User: A leucine sits amid charged side chains on a helix of bacterial arsenate reductase, at the site facing a 75-residue minibinder.

The target sequence is: MSACTLYYNPDCSKCRGALELLEGRGIAPHIVRYLDAPPDAAALERLVGLLGGNARVLLRADEPEYGALGLDDPGLDNAALIAAIVAHPRLLQRPIVVAGGKAAIGRPPQRVLDIF

The starting binder is: SEEDEEEEARIRALEAIVWDLFKPVVDLRFELRRRGGSPRMLAIVDRQKAIHLRMFARLEIRRRRLEARRRRRRQ

This is the structural model for those sequences.
């Protein structure tokens, strides 16, 4: 059973590239289409912890909801940012690979290989 | 060491360049598979994919050498 998870959007070139890189290494990740099956707050908290503890790395600043919700406010804590992503899954940065108690954001996509 | 940091930076820069070359191949492959593109066109694009995957594999070997060197220096 694979212990590798990839948070994925098929409309994202970096997600498609990350998947090609993983498969080229013989890694078959479990695909989470996070827009169809959004992660809950607990899953996002775990991702934040694996990614160094700052929830801002999970935010896509170019989404309309980022501005509309005032998410650039430095006073917002991790819980507030995670709640925004739960409410608006399009805010979630992607791709994200998780394996072996480590995580990486694939921007650029080859960063997904760093945790192996 | 300063040498190890410089090598890591060179590896990351090359990986970014290879991604810039790989992205159009990934995008074209995705579109051809979605549209049901001809077997000939898919074969050409898959050949380009393989070339770029080998470029990444070479950079991975360099990265592993670097990490092994860093581990020895910490010991």
């Amino acid at each position: 059973m694979s212990a590798c998870t990839l948070y994925y959007n098929p409309d994202c070139s970096k997600c498609r590239g990350a998947l090609e890189l993983l498969e080229g290494r013989g890694i078959a990740p479990h695909i989470v289409r996070y827009l169809d099956a959004p992660p809950d707050a607990a899953a996002l908290e775990r991702l934040v912890g694996l990614l160094g503890g700052n929830a801002r790395v999970l935010l896509r600043a170019d989404e309309p909801e980022y501005g509309a919700l005032g998410l650039d406010d430095p006073g917002l804590d991790n819980a507030a940012l995670i709640a925004a992503i739960v409410a608006h899954p399009r805010l979630l940065q992607r791709p994200i690979v998780v394996a072996g108690g480590k995580a990486a954001i694939g921007r650029p996509p080859q960063r997904v290989l760093d945790i192996f | 060491s300063e040498e190890d940091e410089e090598e890591e930076a060179r590896i990351r820069a090359l990986e970014a360049i290879v991604w810039d070359l790989f992205k159009p191949v990934v995008d074209l492959r995705f579109e051809l598979r979605r549209r049901g593109g001809s077997p000939r066109m898919l074969a050409i694009v898959d050949r380009q994919k393989a070339i770029h995957l080998r470029m990444f594999a070479r950079l991975e070997i360099r990265r592993r050498r670097l990490e092994a060197r860093r581990r020895r220096r910490r010991q």

How do the two meet?

Model: Nothing here is measured: the structures and all effects on binding are computed predictions. Two binder helices cover that leucine, the target's Leu21, with Phe22, Leu53 and Phe56. Nearby, the binder's Arg29 and Lys49 form salt bridges with target Glu20, while its Val26, Asp27 and Phe30 gather around target Arg16.

User: Each step mutates the incumbent, the best binder so far. What does E15T+F30E+K49N do to the starting design?

Model: It ranks far worse, and the model cannot place it reliably. In the start, Glu15 pairs with target Arg111, Phe30 lies against target Arg16, and Lys49 pairs with target Glu20. Removing two salt-bridging side chains and an aromatic ring together leaves the blame undivided.

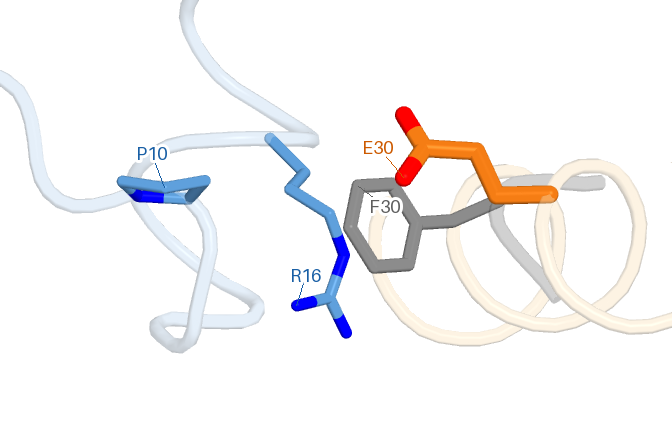
F30E laid onto the earlier pose, with the old side chain gray, the new one orange, and target Pro10 and Arg16 blue. These views use one predicted model apiece and draw its polar contacts as dashes; some don't hold up in repeat predictions, and the text doesn't count them.

User: What about R12E+D20P+F30W?

Model: Predicted affinity is about the same, so the start stays. Trp30 keeps the contact with target Arg16 and reaches target Pro10, suggesting that another aromatic ring can serve here. Glu12 removes a positive charge near target Arg111, and binder position 20 has no steady contact before or after. Proline can strain a helix, and the binder's Glu15 and Val26 each lose some packing, so gains and losses may cancel.

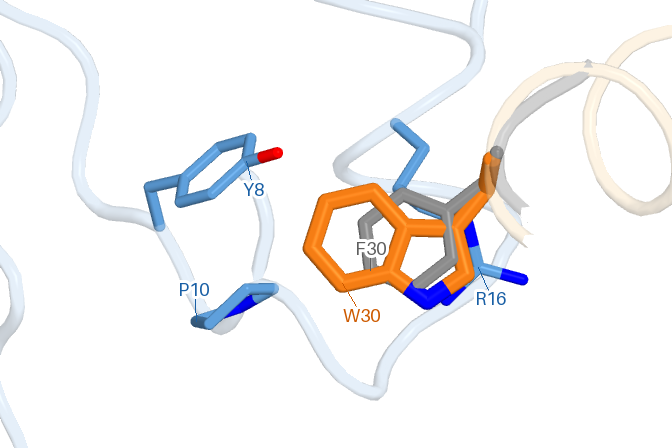
F30W with target Tyr8, Pro10 and Arg16.

User: How does W19Y+Q48E+E60F fare?

Model: Predicted binding is stronger, and this becomes the incumbent. Trp19 lies over target Ser13, Lys14, Gly17 and Pro109; Tyr19 keeps the latter two and shifts to target Leu21 and Gln110. Phe60 gives up a salt bridge with target Arg25 but rests against both that arginine and target Phe116, surfaces that suit a flat, nonpolar ring. The binder's Arg63 gains a hydrogen bond to the backbone of target Asp114, while its Glu15 loses its polar links. Position 48 makes no steady contact either way. This step alone cannot apportion credit.

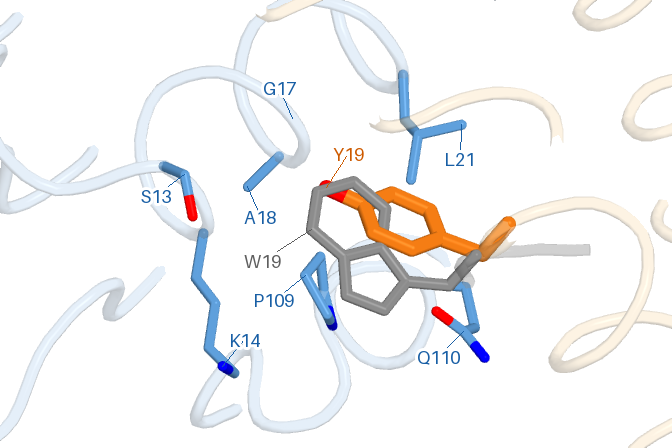
W19Y with target Ser13, Lys14, Gly17, Leu21, Pro109 and Gln110.

User: And F22V+F30E+K49N on that design?

Model: By the model, it is far less likely to bind. The incumbent's Phe22 covers target Glu20 and Leu21, its Phe30 meets target Arg16, and its Lys49 pairs with Glu20. The variant adopts a different pose in which none of the replacements holds a steady contact, so these residues probably help set the orientation as a group.

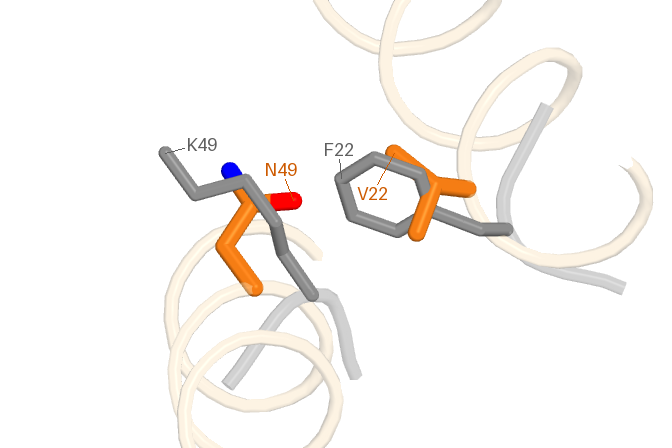
F22V+K49N, with the old binder laid onto the new pose and no target residue near enough to draw.

User: What happens with V26W alone?

Model: Predicted affinity is much lower, and no dependable pose emerges. Val26 fits against target Arg16 and Glu20, a helical turn apart. The likely problem is that tryptophan needs more room than these closely apposed helices allow.

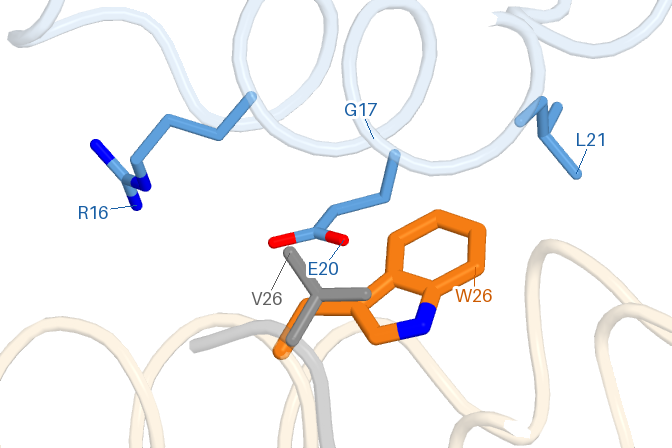
V26W laid onto the earlier pose, with target Arg16, Gly17, Glu20 and Leu21.

User: What does F30Q do?

Model: It is predicted to diminish binding greatly, leaving the binder's placement uncertain. Phe30 offers a broad face to target Arg16, whose long chain and flat charged tip both suit aromatic neighbours. A flexible, polar glutamine presumably supplies less of that packing.

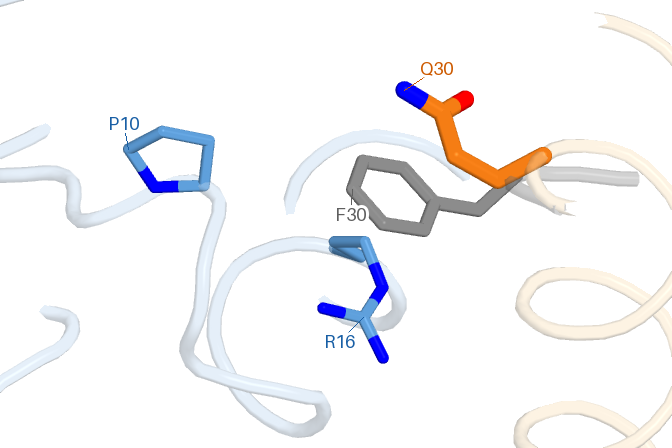
F30Q laid onto the earlier pose, beside target Pro10 and Arg16.

User: And F22H?

Model: This ranks far worse, with no trustworthy arrangement of the complex. Phe22 presses against target Glu20 and Leu21. Histidine keeps a ring but is smaller and more polar, which suggests that this position needs hydrophobic surface as well as a flat shape.

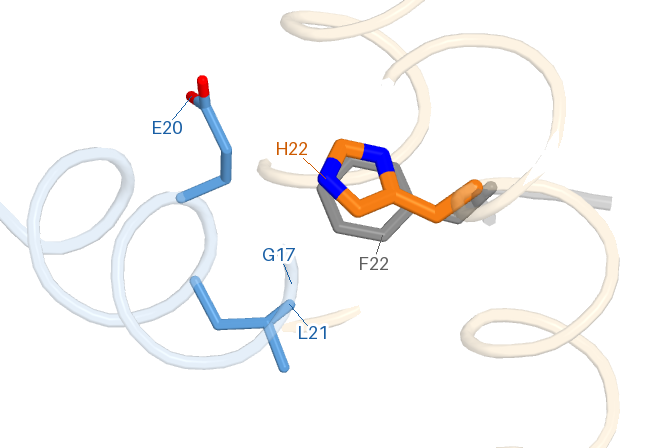
F22H laid onto the earlier pose, with target Gly17, Glu20 and Leu21.

User: How about E15I+F22Q+F60Y?

Model: Predicted binding is far weaker, and the new contacts cannot be read with confidence. In the incumbent, Glu15 touches target Gln110, Phe22 covers target Leu21, and Phe60 meets target Arg25 and Phe116. Given F22H, another polar residue at 22 is a plausible cause, but the other mutations are not separated from it.

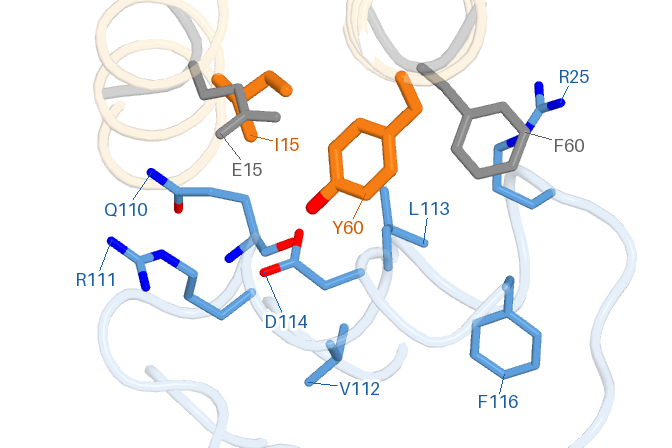
E15I+F60Y laid onto the earlier pose, with target residues including Arg25, Gln110, Arg111 and Phe116.

User: What comes of R12E+Y19W+F60V?

Model: Predicted affinity is lower. Glu12 loses the contact Arg12 has with target Arg111 and its salt bridge to target Asp114. Trp19 returns toward target Ser13 and Lys14, leaving Leu21 and Gln110. Val60 touches target Leu113 in place of Arg25 and Phe116, and the binder's Arg63 loses its hydrogen bonds to the target backbone. Contacts gained along the binder's first helix apparently do not compensate.

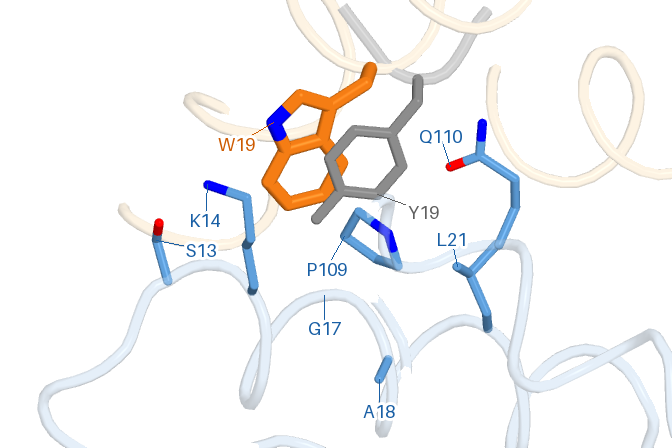
Y19W with target Ser13, Lys14, Gly17, Leu21, Pro109 and Gln110.

User: And K23N+V26N+F56T?

Model: The model finds this much less likely to bind and gives it no settled position. Lys23 only grazes target Ser13, whereas Val26 sits against target Arg16 and Glu20, and Phe56 against target Leu21. Making those two nonpolar residues polar is the likelier cost, though neither change is isolated.

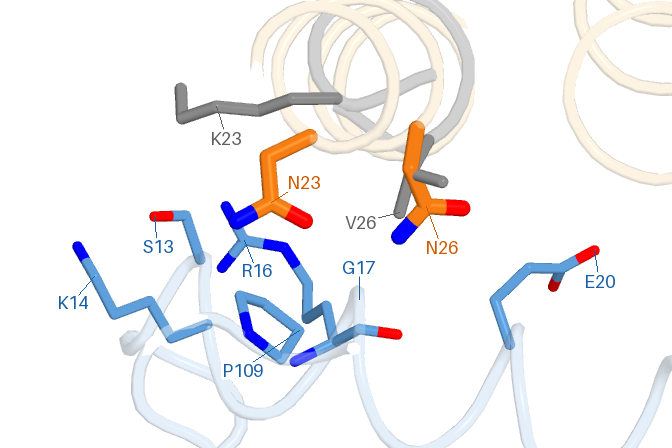
K23N+V26N with target Ser13, Lys14, Arg16, Gly17, Glu20 and Pro109.

User: What is the result of D27T+F30E+F60D?

Model: It ranks far worse and cannot be placed with confidence. The mutations remove Asp27's salt bridge to target Arg16 and the rings lying against target Arg16 and Arg25. Acids facing arginines look complementary, but here they seem unable to replace what is lost.

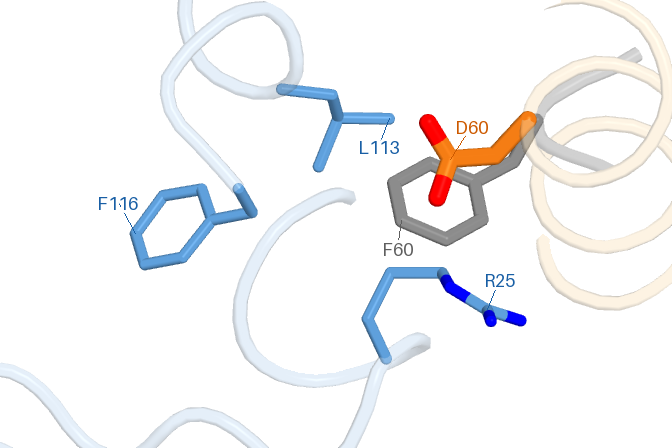
F60D laid onto the earlier pose, with target Arg25, Leu113 and Phe116.

User: What about F60E by itself?

Model: Predicted binding is much weaker. Restoring the original glutamate leaves only a glancing touch on target Arg25 and Phe116, where the ring packs against both. The binder's Arg63 also loses hold of target Asp114, although Glu15 regains its salt bridge to target Arg111. This reversal isolates Phe60 as valuable to the incumbent, probably because it seats this part of the second helix.

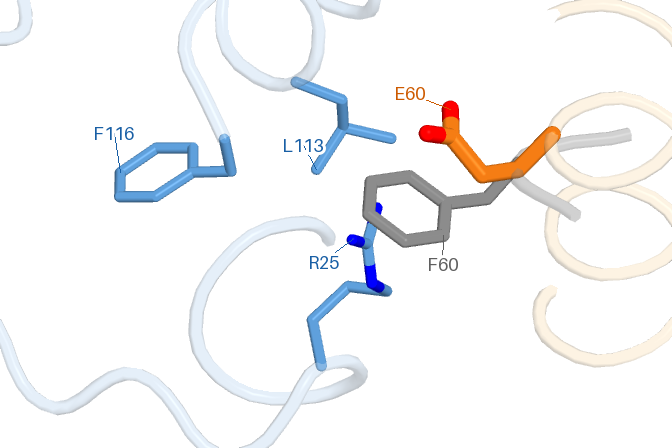
F60E with target Arg25, Leu113 and Phe116.

User: How does Y19R do?

Model: It is predicted to diminish binding sharply, and the pose becomes unreliable. Tyr19 occupies a largely nonpolar patch formed by target Gly17, Leu21, Pro109 and Gln110. Arginine would bring a charge there, near target Lys14 and Arg111, so both burial and repulsion may count against it.

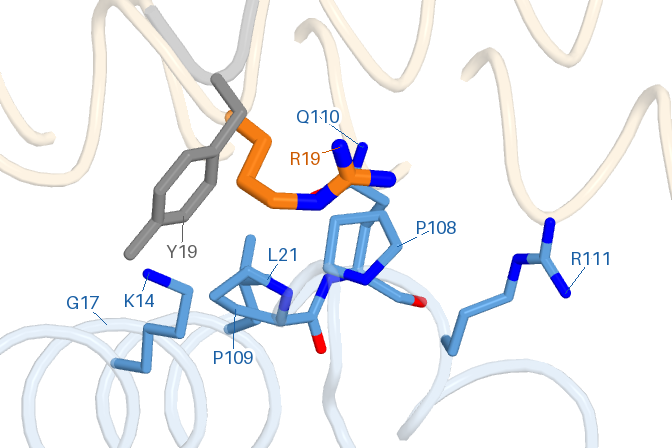
Y19R laid onto the earlier pose, with target residues including Lys14, Gly17, Leu21, Pro109 and Arg111.

User: And K23E?

Model: Predicted affinity is higher, making this the new incumbent. Where Lys23 merely brushes target Ser13, Glu23 lies against target Lys14 and forms a salt bridge with it. With Arg16 also nearby, this stretch of the target is positive, which plausibly explains the preference for an acid. The gain comes despite the binder's Arg63 losing its hydrogen bond to the backbone of target Asp114.

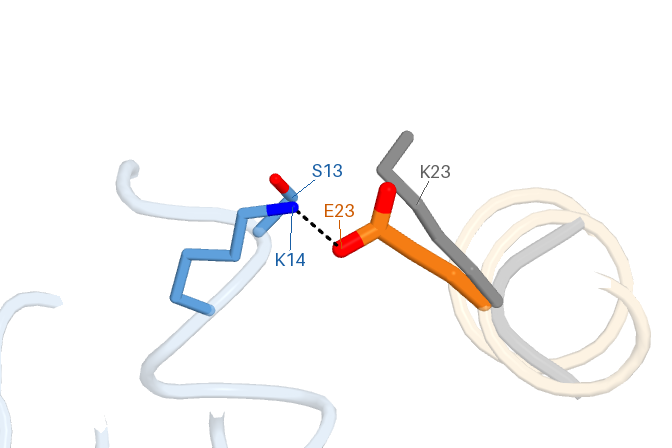
K23E with target Ser13 and Lys14.

User: What does Y19W do on this background?

Model: It ranks worse, so tyrosine stays. Trp19 keeps target Gly17 and Pro109 and adds Lys14, but gives up Leu21 and Gln110. The binder's Phe22 also slips off that leucine. New hydrogen bonds form elsewhere, so tyrosine's advantage may lie in better packing around target Leu21.

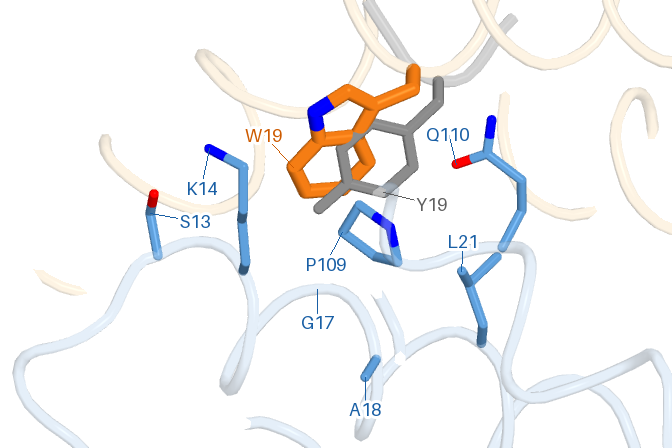
Y19W among target Ser13, Lys14, Gly17, Leu21, Pro109 and Gln110.

User: What about R12E alone?

Model: Predicted binding is essentially unchanged, and the incumbent keeps Arg12. That arginine pairs with target Asp114 but also sits against the like-charged target Arg111, which Glu12 only skims. Losing an attraction and a repulsion together may come out even.

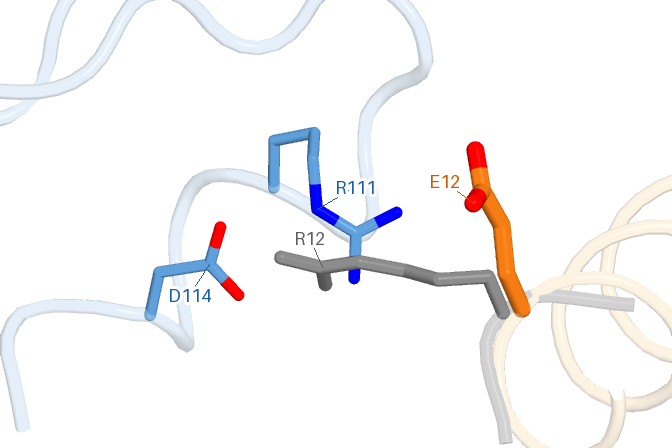
R12E with target Arg111 and Asp114.

User: How does E23N+F30E+F56S fare?

Model: It is far less likely to bind, by the model, which finds no convincing pose. The binder gives up the charge that pairs with target Lys14, the ring on target Arg16 and a ring on target Leu21. Any of these losses could contribute.

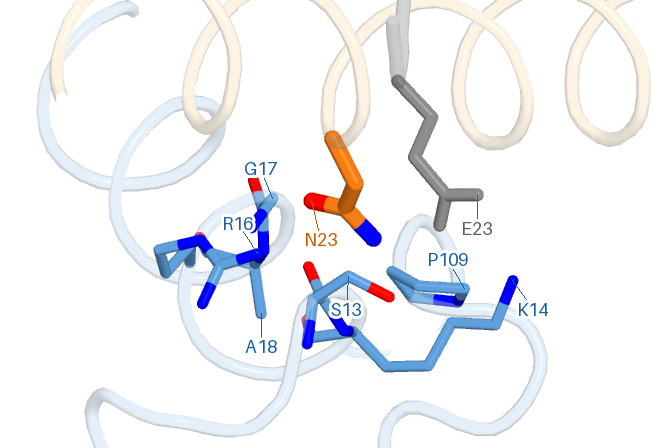
E23N laid onto the earlier pose, with target residues including Ser13, Lys14 and Arg16.

User: And F30Q, now with Glu23 in the binder?

Model: Predicted affinity is lower, so Phe30 stays. Gln30 still lies against target Arg16 and adds a hydrogen bond to it, but the binder's Arg29 loses its salt bridge to target Glu20, and Glu23 loses its packing on target Lys14. The penalty is milder than before, perhaps because Glu23 helps hold the pose. Even so, the added hydrogen bond does not appear to repay the lost ring.

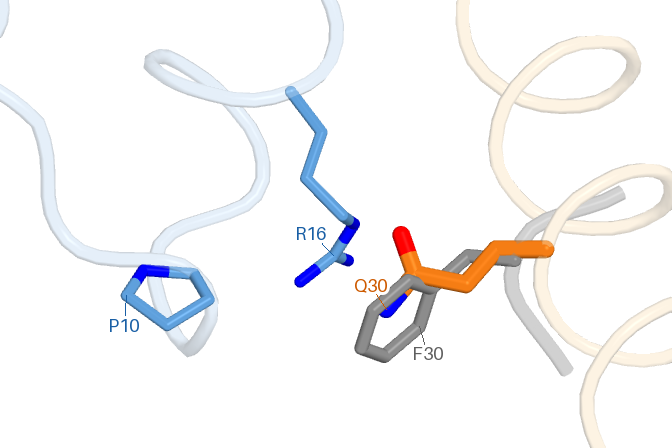
F30Q with target Pro10 and Arg16.

User: Which design is best overall?

Model: The one carrying W19Y+K23E+Q48E+E60F, which ranks far better than the start and has a confidently predicted interface.

Its sequence is: SEEDEEEEARIRALEAIVYDLFEPVVDLRFELRRRGGSPRMLAIVDREKAIHLRMFARLFIRRRRLEARRRRRRQ

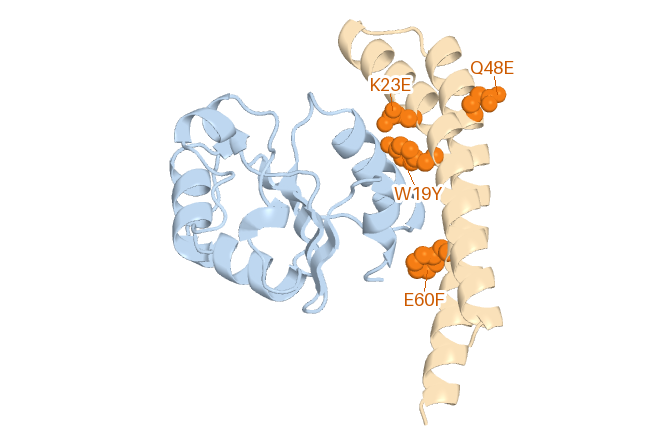
The whole final complex, with the target pale blue, the binder pale orange, and side chains that differ from the start as orange spheres.

User: What does this target want from a binder?

Model: The predictions favor aromatic packing bordered by matched charges. On the binder, that means Tyr19 between target Leu21 and Pro109, Phe22 on target Leu21, Phe60 on target Arg25 and Phe116, and a ring at 30 against target Arg16. Position 26 appears to need something compact, like valine. Leu53 and Phe56 complete the cover of target Leu21, though neither is tested alone.

Among charges, the predictions favor Glu23 opposite target Lys14. The best design also retains Asp27 opposite target Arg16, and Arg29 and Lys49 opposite target Glu20, but their separate worth is unknown, as is that of binder Glu48. Binder position 12 accepts either arginine or glutamate.

By the model, the things to avoid in the binder are tryptophan at 19 or 26, arginine at 19, and polar replacements for the rings at 22, 30 and 60, even where a target arginine seems to invite an acid.